Client: The target is mitochondrial import inner membrane translocase subunit TIM50 from Coptis chinensis.

Target sequence: MVIHRLPMSKPNLILLIIDLNGVLVHVANKLDLPLGFKADTFISGKAIIKRPFCDNFLKFCFERFYVSVWSSRKKLNLVHLLDFIMHERRYQLAFCWDQSHCTTTELHTVDNIDKPVMLKELVKLWDKDGPNLP

Starting minibinder: SKVLLRKRFGDFLVEVRDIRDTLVIKIYEDGELIAIIEIAIGPNGIRVIAIFWYRDSDDDDDN

In silico complex, binder last:
């Protein structure tokens, strides 16, 4: 008996846009870490700790989606983090948007009254200056 | 915009809105916005899922 065909791997391509802080990594000031705690690395003086499923989640995402990142980090800081957590997969991102694409609000979080909430507004993808999408 | 759902799960509030063919899911804890998930079909038909985290306000840049 011959299977008439294998399932078609014509993916319904979905663009997945993910954030980094709180999603893939935890970020902490070195002085706030318990004594003897070993961060995975430091970027711009802040401790970076990958969440336990970071690598598996990234592998799953890149296998099934067009993957993009949108972060409230400034560009240089963002590039350093991406090189650390994604290595060569960083170059497979459909786009990588930093803080300059966010919308500054007058809201502030409880944790940092000096930093405004920076919203990521999905409608900006459709602007003429939006990313080139697959 | 149209609210499709607003439901509490203990200290969490989940609000789902339909805004111009975009499903916007906001998750709050004790009045603090912690995450937004957006699901949309773009003008060219591309399907988009976005996951944005807002709880940790530490912008990861200096100062």
């Amino acid at each position: 008996m011959v299977i008439h065909r294998l399932p078609m791997s014509k993916p319904n391509l979905i663009l997945l846009i993910i954030d980094l802080n709180g999603v893939l990594v935890h970020v902490a000031n070195k002085l706030d870490l318990p004594l003897g705690f070993k961060a995975d690395t430091f970027i711009s003086g802040k401790a970076i700790i990958k969440r336990p499923f970071c690598d598996n989640f990234l592998k799953f995402c890149f296998e099934r989606f067009y993957v993009s990142v949108w972060s409230s980090r400034k560009k240089l800081n963002l590039v350093h983090l991406l090189d650390f957590i994604m290595h060569e997969r960083r170059y497979q991102l459909a786009f990588c948007w930093d803080q300059s694409h966010c919308t500054t609000t007058e809201l502030h979080t409880v944790d940092n009254i000096d930093k405004p909430v920076m919203l990521k507004e999905l409608v900006k993808l459709w602007d003429k200056d939006g990313p080139n999408l697959p | 915009s149209k609210v499709l759902l607003r439901k509490r799960f203990g200290d969490f509030l989940v609000e789902v809105r339909d805004i111009r063919d975009t499903l916007v899911i906001k998750i709050y804890e004790d009045g603090e916005l912690i995450a937004i998930i957006e699901i949309a079909i773009g003008p060219n038909g591309i399907r988009v899922i976005a996951i944005f985290w807002y709880r940790d306000s530490d912008d990861d840049d200096d100062n």

Consultant: All structures and outcomes here are computed predictions, untested by experiment.

Client: In the binder, W53 touches target D19, G22 and V23, while D59 grazes target K46 and R73. Does W53→N/D59→S make it stick better?

Consultant: Yes, predicted binding improves, and this becomes the reference. N53 keeps the backbone hydrogen bond to target D19 and adds a bond to target N21's backbone. A small polar side chain may suit this loop, though neither swap is isolated.

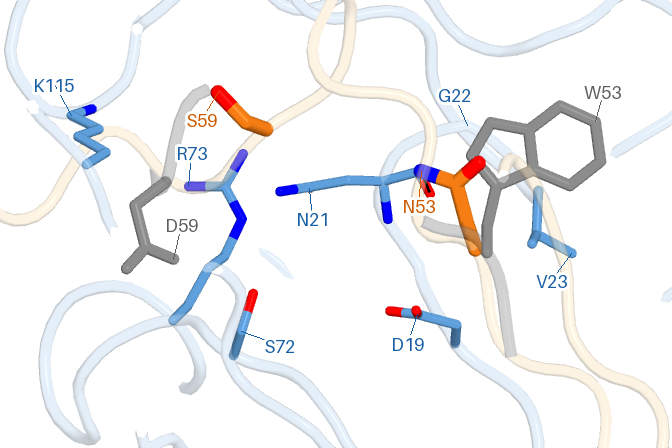
W53→N/D59→S near target D19, N21 and R73, with old side chains gray, new ones orange and target residues blue. The close-ups each come from a single predicted structure, whose polar contacts are dashed; the text goes by what most predictions agree on, which may be fewer bonds.

Client: Binder I51 pairs backbones with target I17 and D19; F52 rests against target I17, W70 and K120. What is the consequence of I51→K/F52→L?

Consultant: Greatly reduced predicted binding, with no reliable placement of the binder. Adding charge while removing a ring probably suits this largely hydrophobic surface poorly.

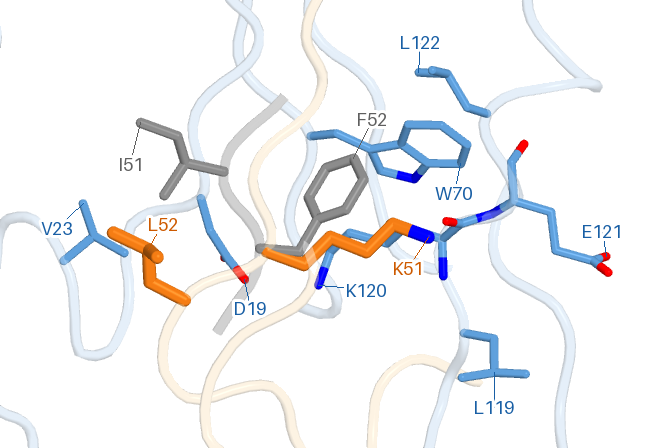
I51→K/F52→L laid onto the earlier pose, near target D19, W70 and K120.

Client: Binder E38 touches target L122, and G42 hardly reaches target W126. Should E38→A/G42→L increase affinity?

Consultant: No, a decrease is expected. A38 retains its contact and L42 meets target W126, but binder I46 loses target L15 and W126. The leucine may displace existing packing.

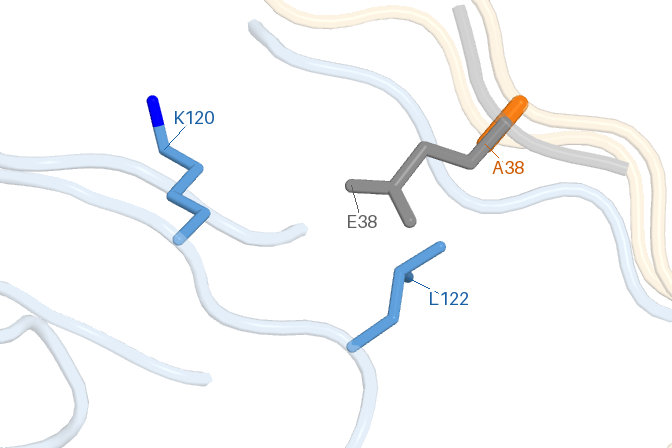
E38→A beside target K120 and L122.

Client: Binder N53 bonds to target D19 and N21. Y54 lies against target V117 and L119 and bonds to K120's backbone. How would you classify N53→L/Y54→K?

Consultant: Strongly detrimental in the prediction, which yields no trustworthy pose. Losing both asparagine's polar tip and tyrosine's ring may unfasten this end of the binder's strand.

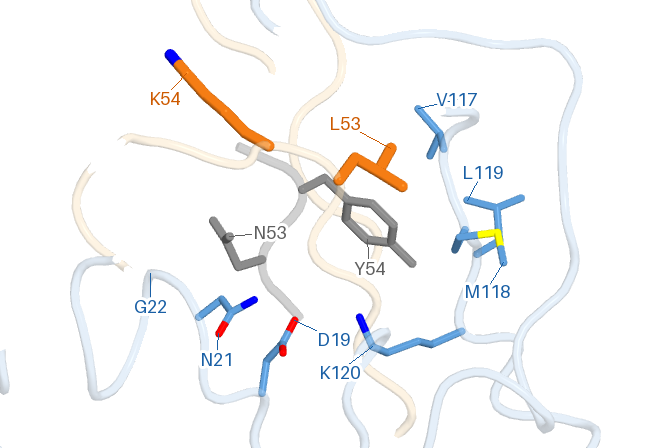
N53→L/Y54→K laid onto the earlier pose, near target N21, L119 and K120.

Client: Binder I49 covers target I14 and L16, while E38 meets target L122. Does E38→V/I49→V disrupt association?

Consultant: Yes, modelled association suffers badly. V38 still meets target L122, and V49 keeps its backbone pairing but loses target I14. Valine may be too short there, although the contact changes hardly explain so large a drop.

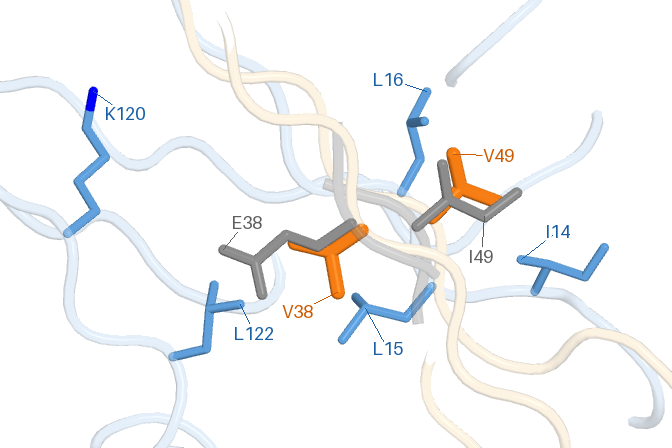
E38→V/I49→V with target I14, L16 and L122.

Client: Binder R47 bonds to the backbones of target N12 and L15 and touches I14; S57 skims target V27. Does R47→Y/S57→D reduce affinity?

Consultant: Yes, predicted affinity falls. Y47 gains backbone pairing with target L13 but drops the N12 bond, and binder I49 loses target I14. D57 makes little contact. The ring may disturb neighboring packing.

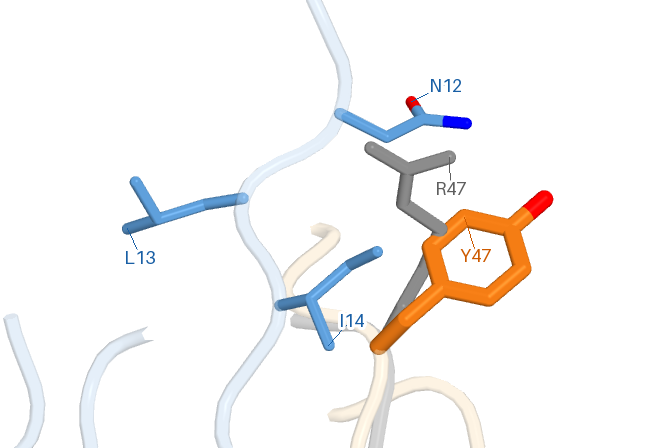
R47→Y beside target N12, L13 and I14.

Client: Binder F52 sits against target I17, W70 and K120, while N63 brushes target K74 and K115. Does F52→I/N63→Y improve binding?

Consultant: No, computed binding is much worse. Y63 reaches target N77, but I52 keeps only target K120, the pose shifts, and binder Y54 loses its hydrogen bond. A branched side chain probably cannot replace the flat ring.

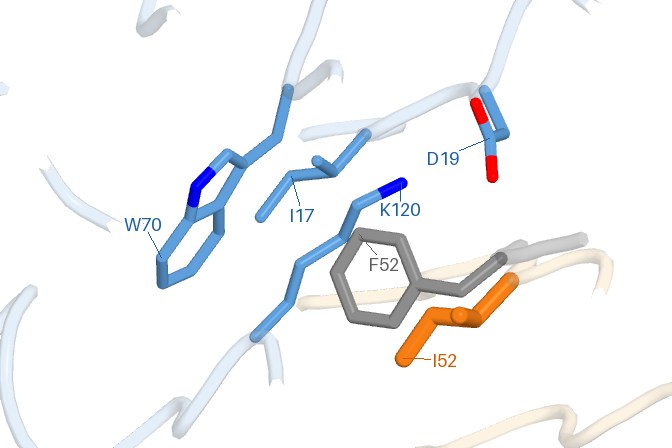
F52→I among target I17, W70 and K120.

Client: What follows from F52→Y/D56→N? Besides that same ring, it changes binder D56, which bonds to target T109 and N112 near the like-charged D111.

Consultant: Reduced predicted binding. Y52 keeps target W70 and K120 but loses I17, and N56 gives up the loop bonds. The added hydroxyl may be unwelcome in a hydrophobic spot, though either swap could contribute.

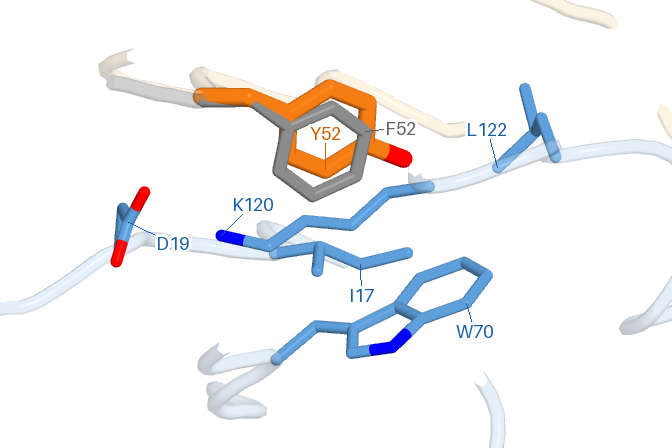
F52→Y among target I17, W70 and K120.

Client: Is I51→L/F52→W expected to raise affinity? Both old binder residues engage target I17, one by backbone and one by ring.

Consultant: No, a decrease is expected. W52 keeps the ring's partners and L51 adds target V23, but the pose moves and binder Y54 loses its bond to target K120. Tryptophan may need too much room.

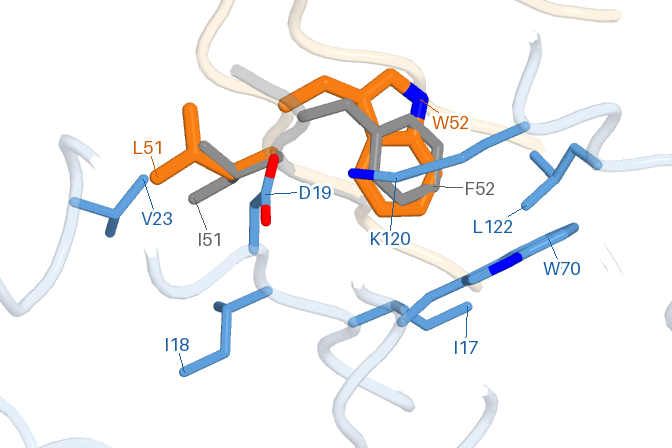
I51→L/F52→W with target I17, V23 and W70.

Client: Binder A50 touches target I17, and D62 bonds to target K74 and N77. Is A50→M/D62→Y enhancing, neutral or detrimental?

Consultant: Detrimental, as modelled. M50 extends to target W70 and L122, while binder F52 loses target I17, suggesting competition for space. Y62 trades the hydrogen bonds for contact with target S72, K115 and M118.

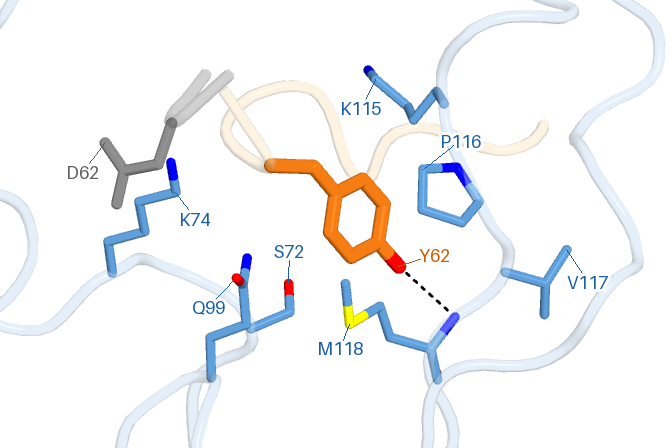
D62→Y near target S72, K74, K115 and M118.

Client: Binder V48 nestles against target L15, I17 and L122; G42 is just within reach of target W126. Does G42→Y/V48→M disrupt association?

Consultant: Yes, weaker association is predicted. Both new residues meet target W126, which binder I46 loses, and M48 leaves target I17 and L122 while gaining L125. The extra bulk probably crowds this patch.

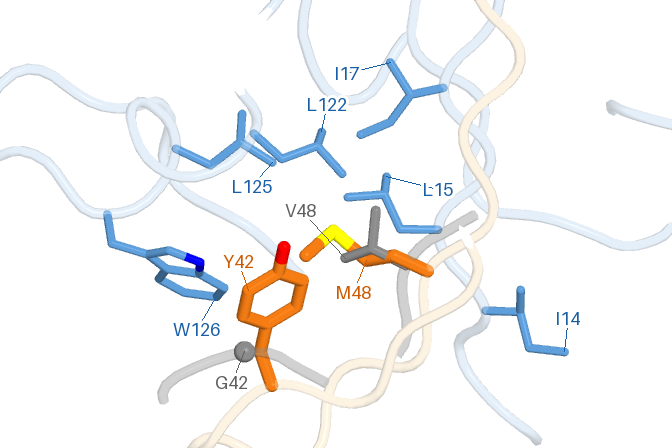
G42→Y/V48→M with target L15, L125 and W126.

Client: Binder E38 contacts target L122, and Y54 holds target V117, L119 and K120. Does E38→R/Y54→F lower affinity?

Consultant: Yes, predicted affinity drops sharply. R38 keeps its contact, but the pose shifts and F54 finds no lasting partner. Tyrosine's hydroxyl may anchor the ring, though the charge reversal at 38 could also matter.

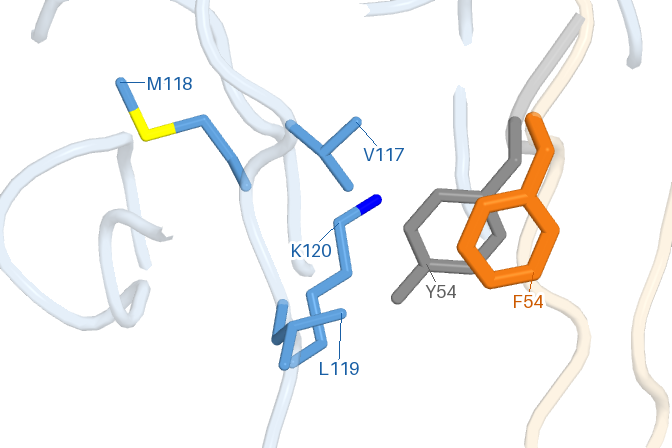
Y54→F near target V117, L119 and K120.

Client: Binder R47 and I49 both lean on target I14 and pair with its strand. Does R47→Y/I49→L tighten binding?

Consultant: No, predicted binding worsens. Y47 again exchanges the bond to target N12 for one to L13, and L49 keeps target L16 but loses I14. Isoleucine's shape may span those two better.

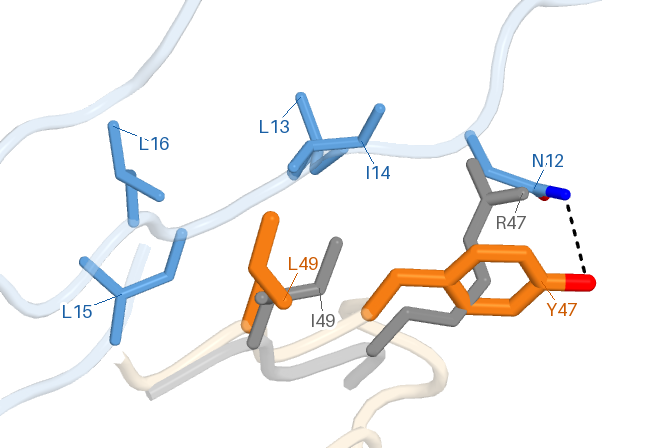
R47→Y/I49→L along target N12, I14 and L16.

Client: Binder Y54 engages target V117, L119 and K120, and D61 touches target K46. How would you summarise Y54→I/D61→V?

Consultant: Reduced binding is predicted. I54 only grazes target V117, and V61 has no stable contact. Losing tyrosine's packing and hydrogen bond is a plausible cause.

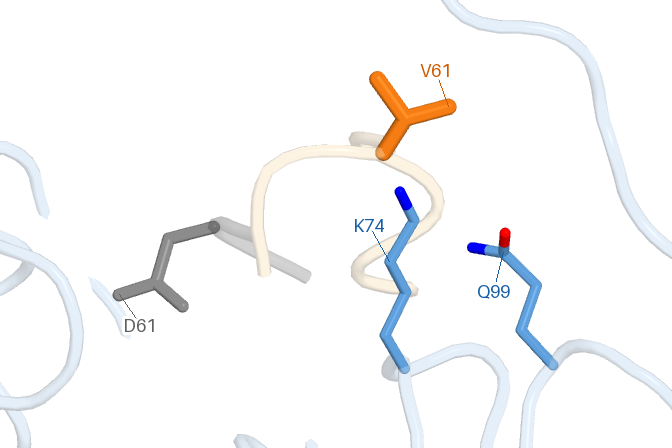
D61→V near target K74 and Q99, with the old binder laid onto the new pose.

Client: Binder I46 touches target L15, W126 and L133; D56 bonds to target T109 and N112 beside D111. Should I46→Q/D56→N increase affinity?

Consultant: Yes, an increase is expected, and this becomes the reference. Q46 keeps only target L133, N56 has no lasting contact, and binder D60 gains a salt bridge to target K46. That bridge and less repulsion from target D111 may help, but D56→N also appeared in a losing pair, so credit is uncertain.

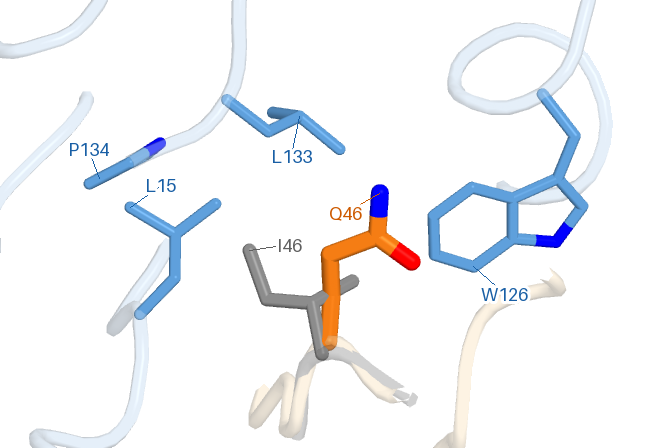
I46→Q beside target L15, W126 and L133.

Client: Binder I49 spans target I14 and L16, and N53 bonds to target D19 and N21. How does I49→W/N53→K classify?

Consultant: Detrimental to predicted affinity. W49 trades target L16 for F65, K53 loses the bond to target N21, and binder D60's salt bridge disappears. Both altered packing and lost polar contacts may contribute.

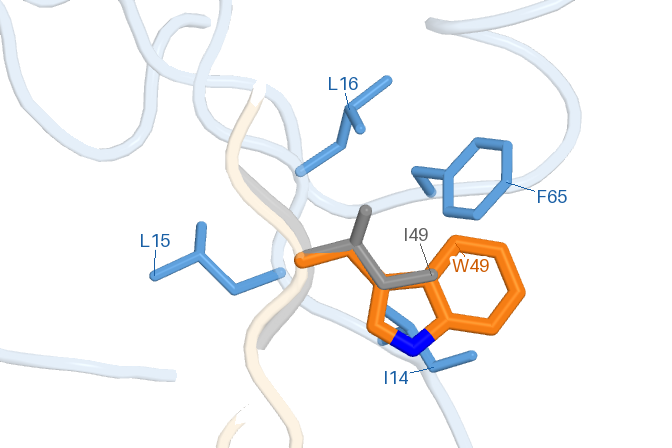
I49→W with target I14, L16 and F65.

Client: Binder T22 skims target L122, and I51 pairs with target I17 and D19. Does T22→R/I51→L disrupt association?

Consultant: No, modelled association is about the same, so the reference stays. R22 reaches target V123, and L51 adds target L16 with its pairing intact. Position 51 probably works mainly through its backbone.

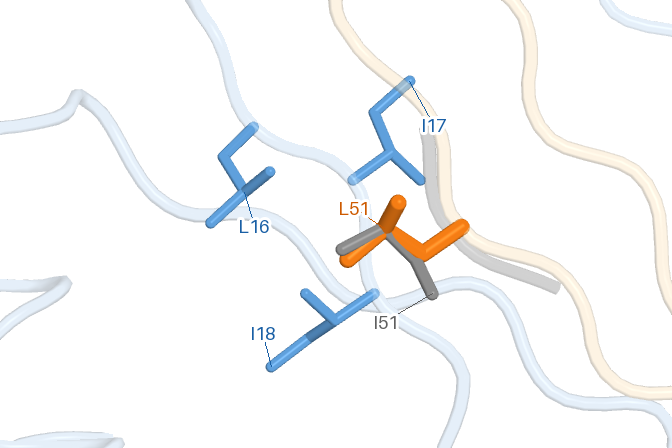
I51→L along target L16, I17 and I18.

Client: Binder V48 rests on target L15 and I17, while A40 brushes target L122 and W126. Does A40→Y/V48→R reduce affinity?

Consultant: Yes, a large loss is predicted, and no dependable pose emerges. Burying a long, charged arginine among hydrophobic residues is probably costly, and tyrosine may add crowding.

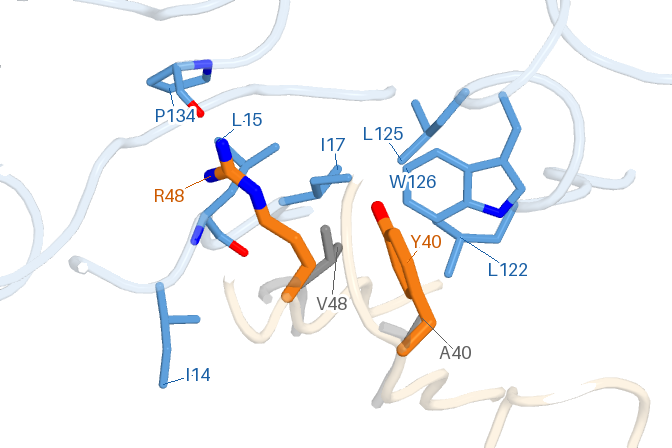
A40→Y/V48→R laid onto the earlier pose, near target L15, I17 and W126.

Client: Which design is best overall?

Consultant: The predictions favor the one carrying I46→Q/W53→N/D56→N/D59→S: SKVLLRKRFGDFLVEVRDIRDTLVIKIYEDGELIAIIEIAIGPNGQRVIAIFNYRNSDSDDDN

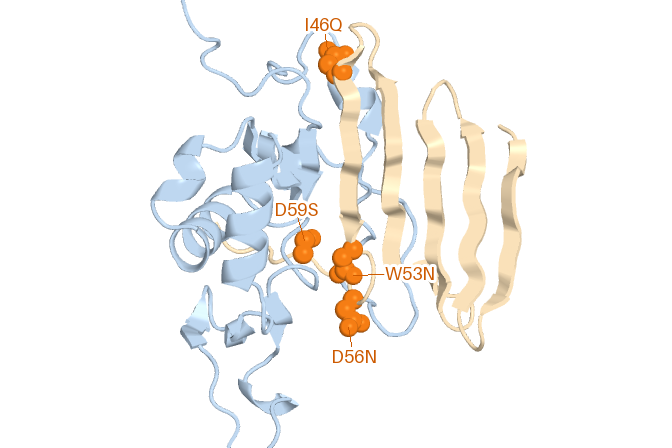
The final complex, with the target pale blue, the binder pale orange and changed side chains as orange spheres.

Client: What does this target want from a binder?

Consultant: The predictions favor a strand, binder positions 47 to 53, that pairs with the backbone of target L15, I17 and D19 and carries closely fitting hydrophobic side chains. That means compact V48 and A50, I49 across target I14 and L16, and F52 against target I17 and W70. Position 51 appears to tolerate leucine.

Around that core, they favor hydrogen bonds to the target's backbone from binder R47, N53 and Y54, and an acidic D60 near target K46. Binder position 46 can be polar. Because the swaps come in pairs, these preferences are inferences, but they argue against charge in the hydrophobic core, extra bulk near target W126, reshaping binder F52 and removing the hydroxyl of binder Y54.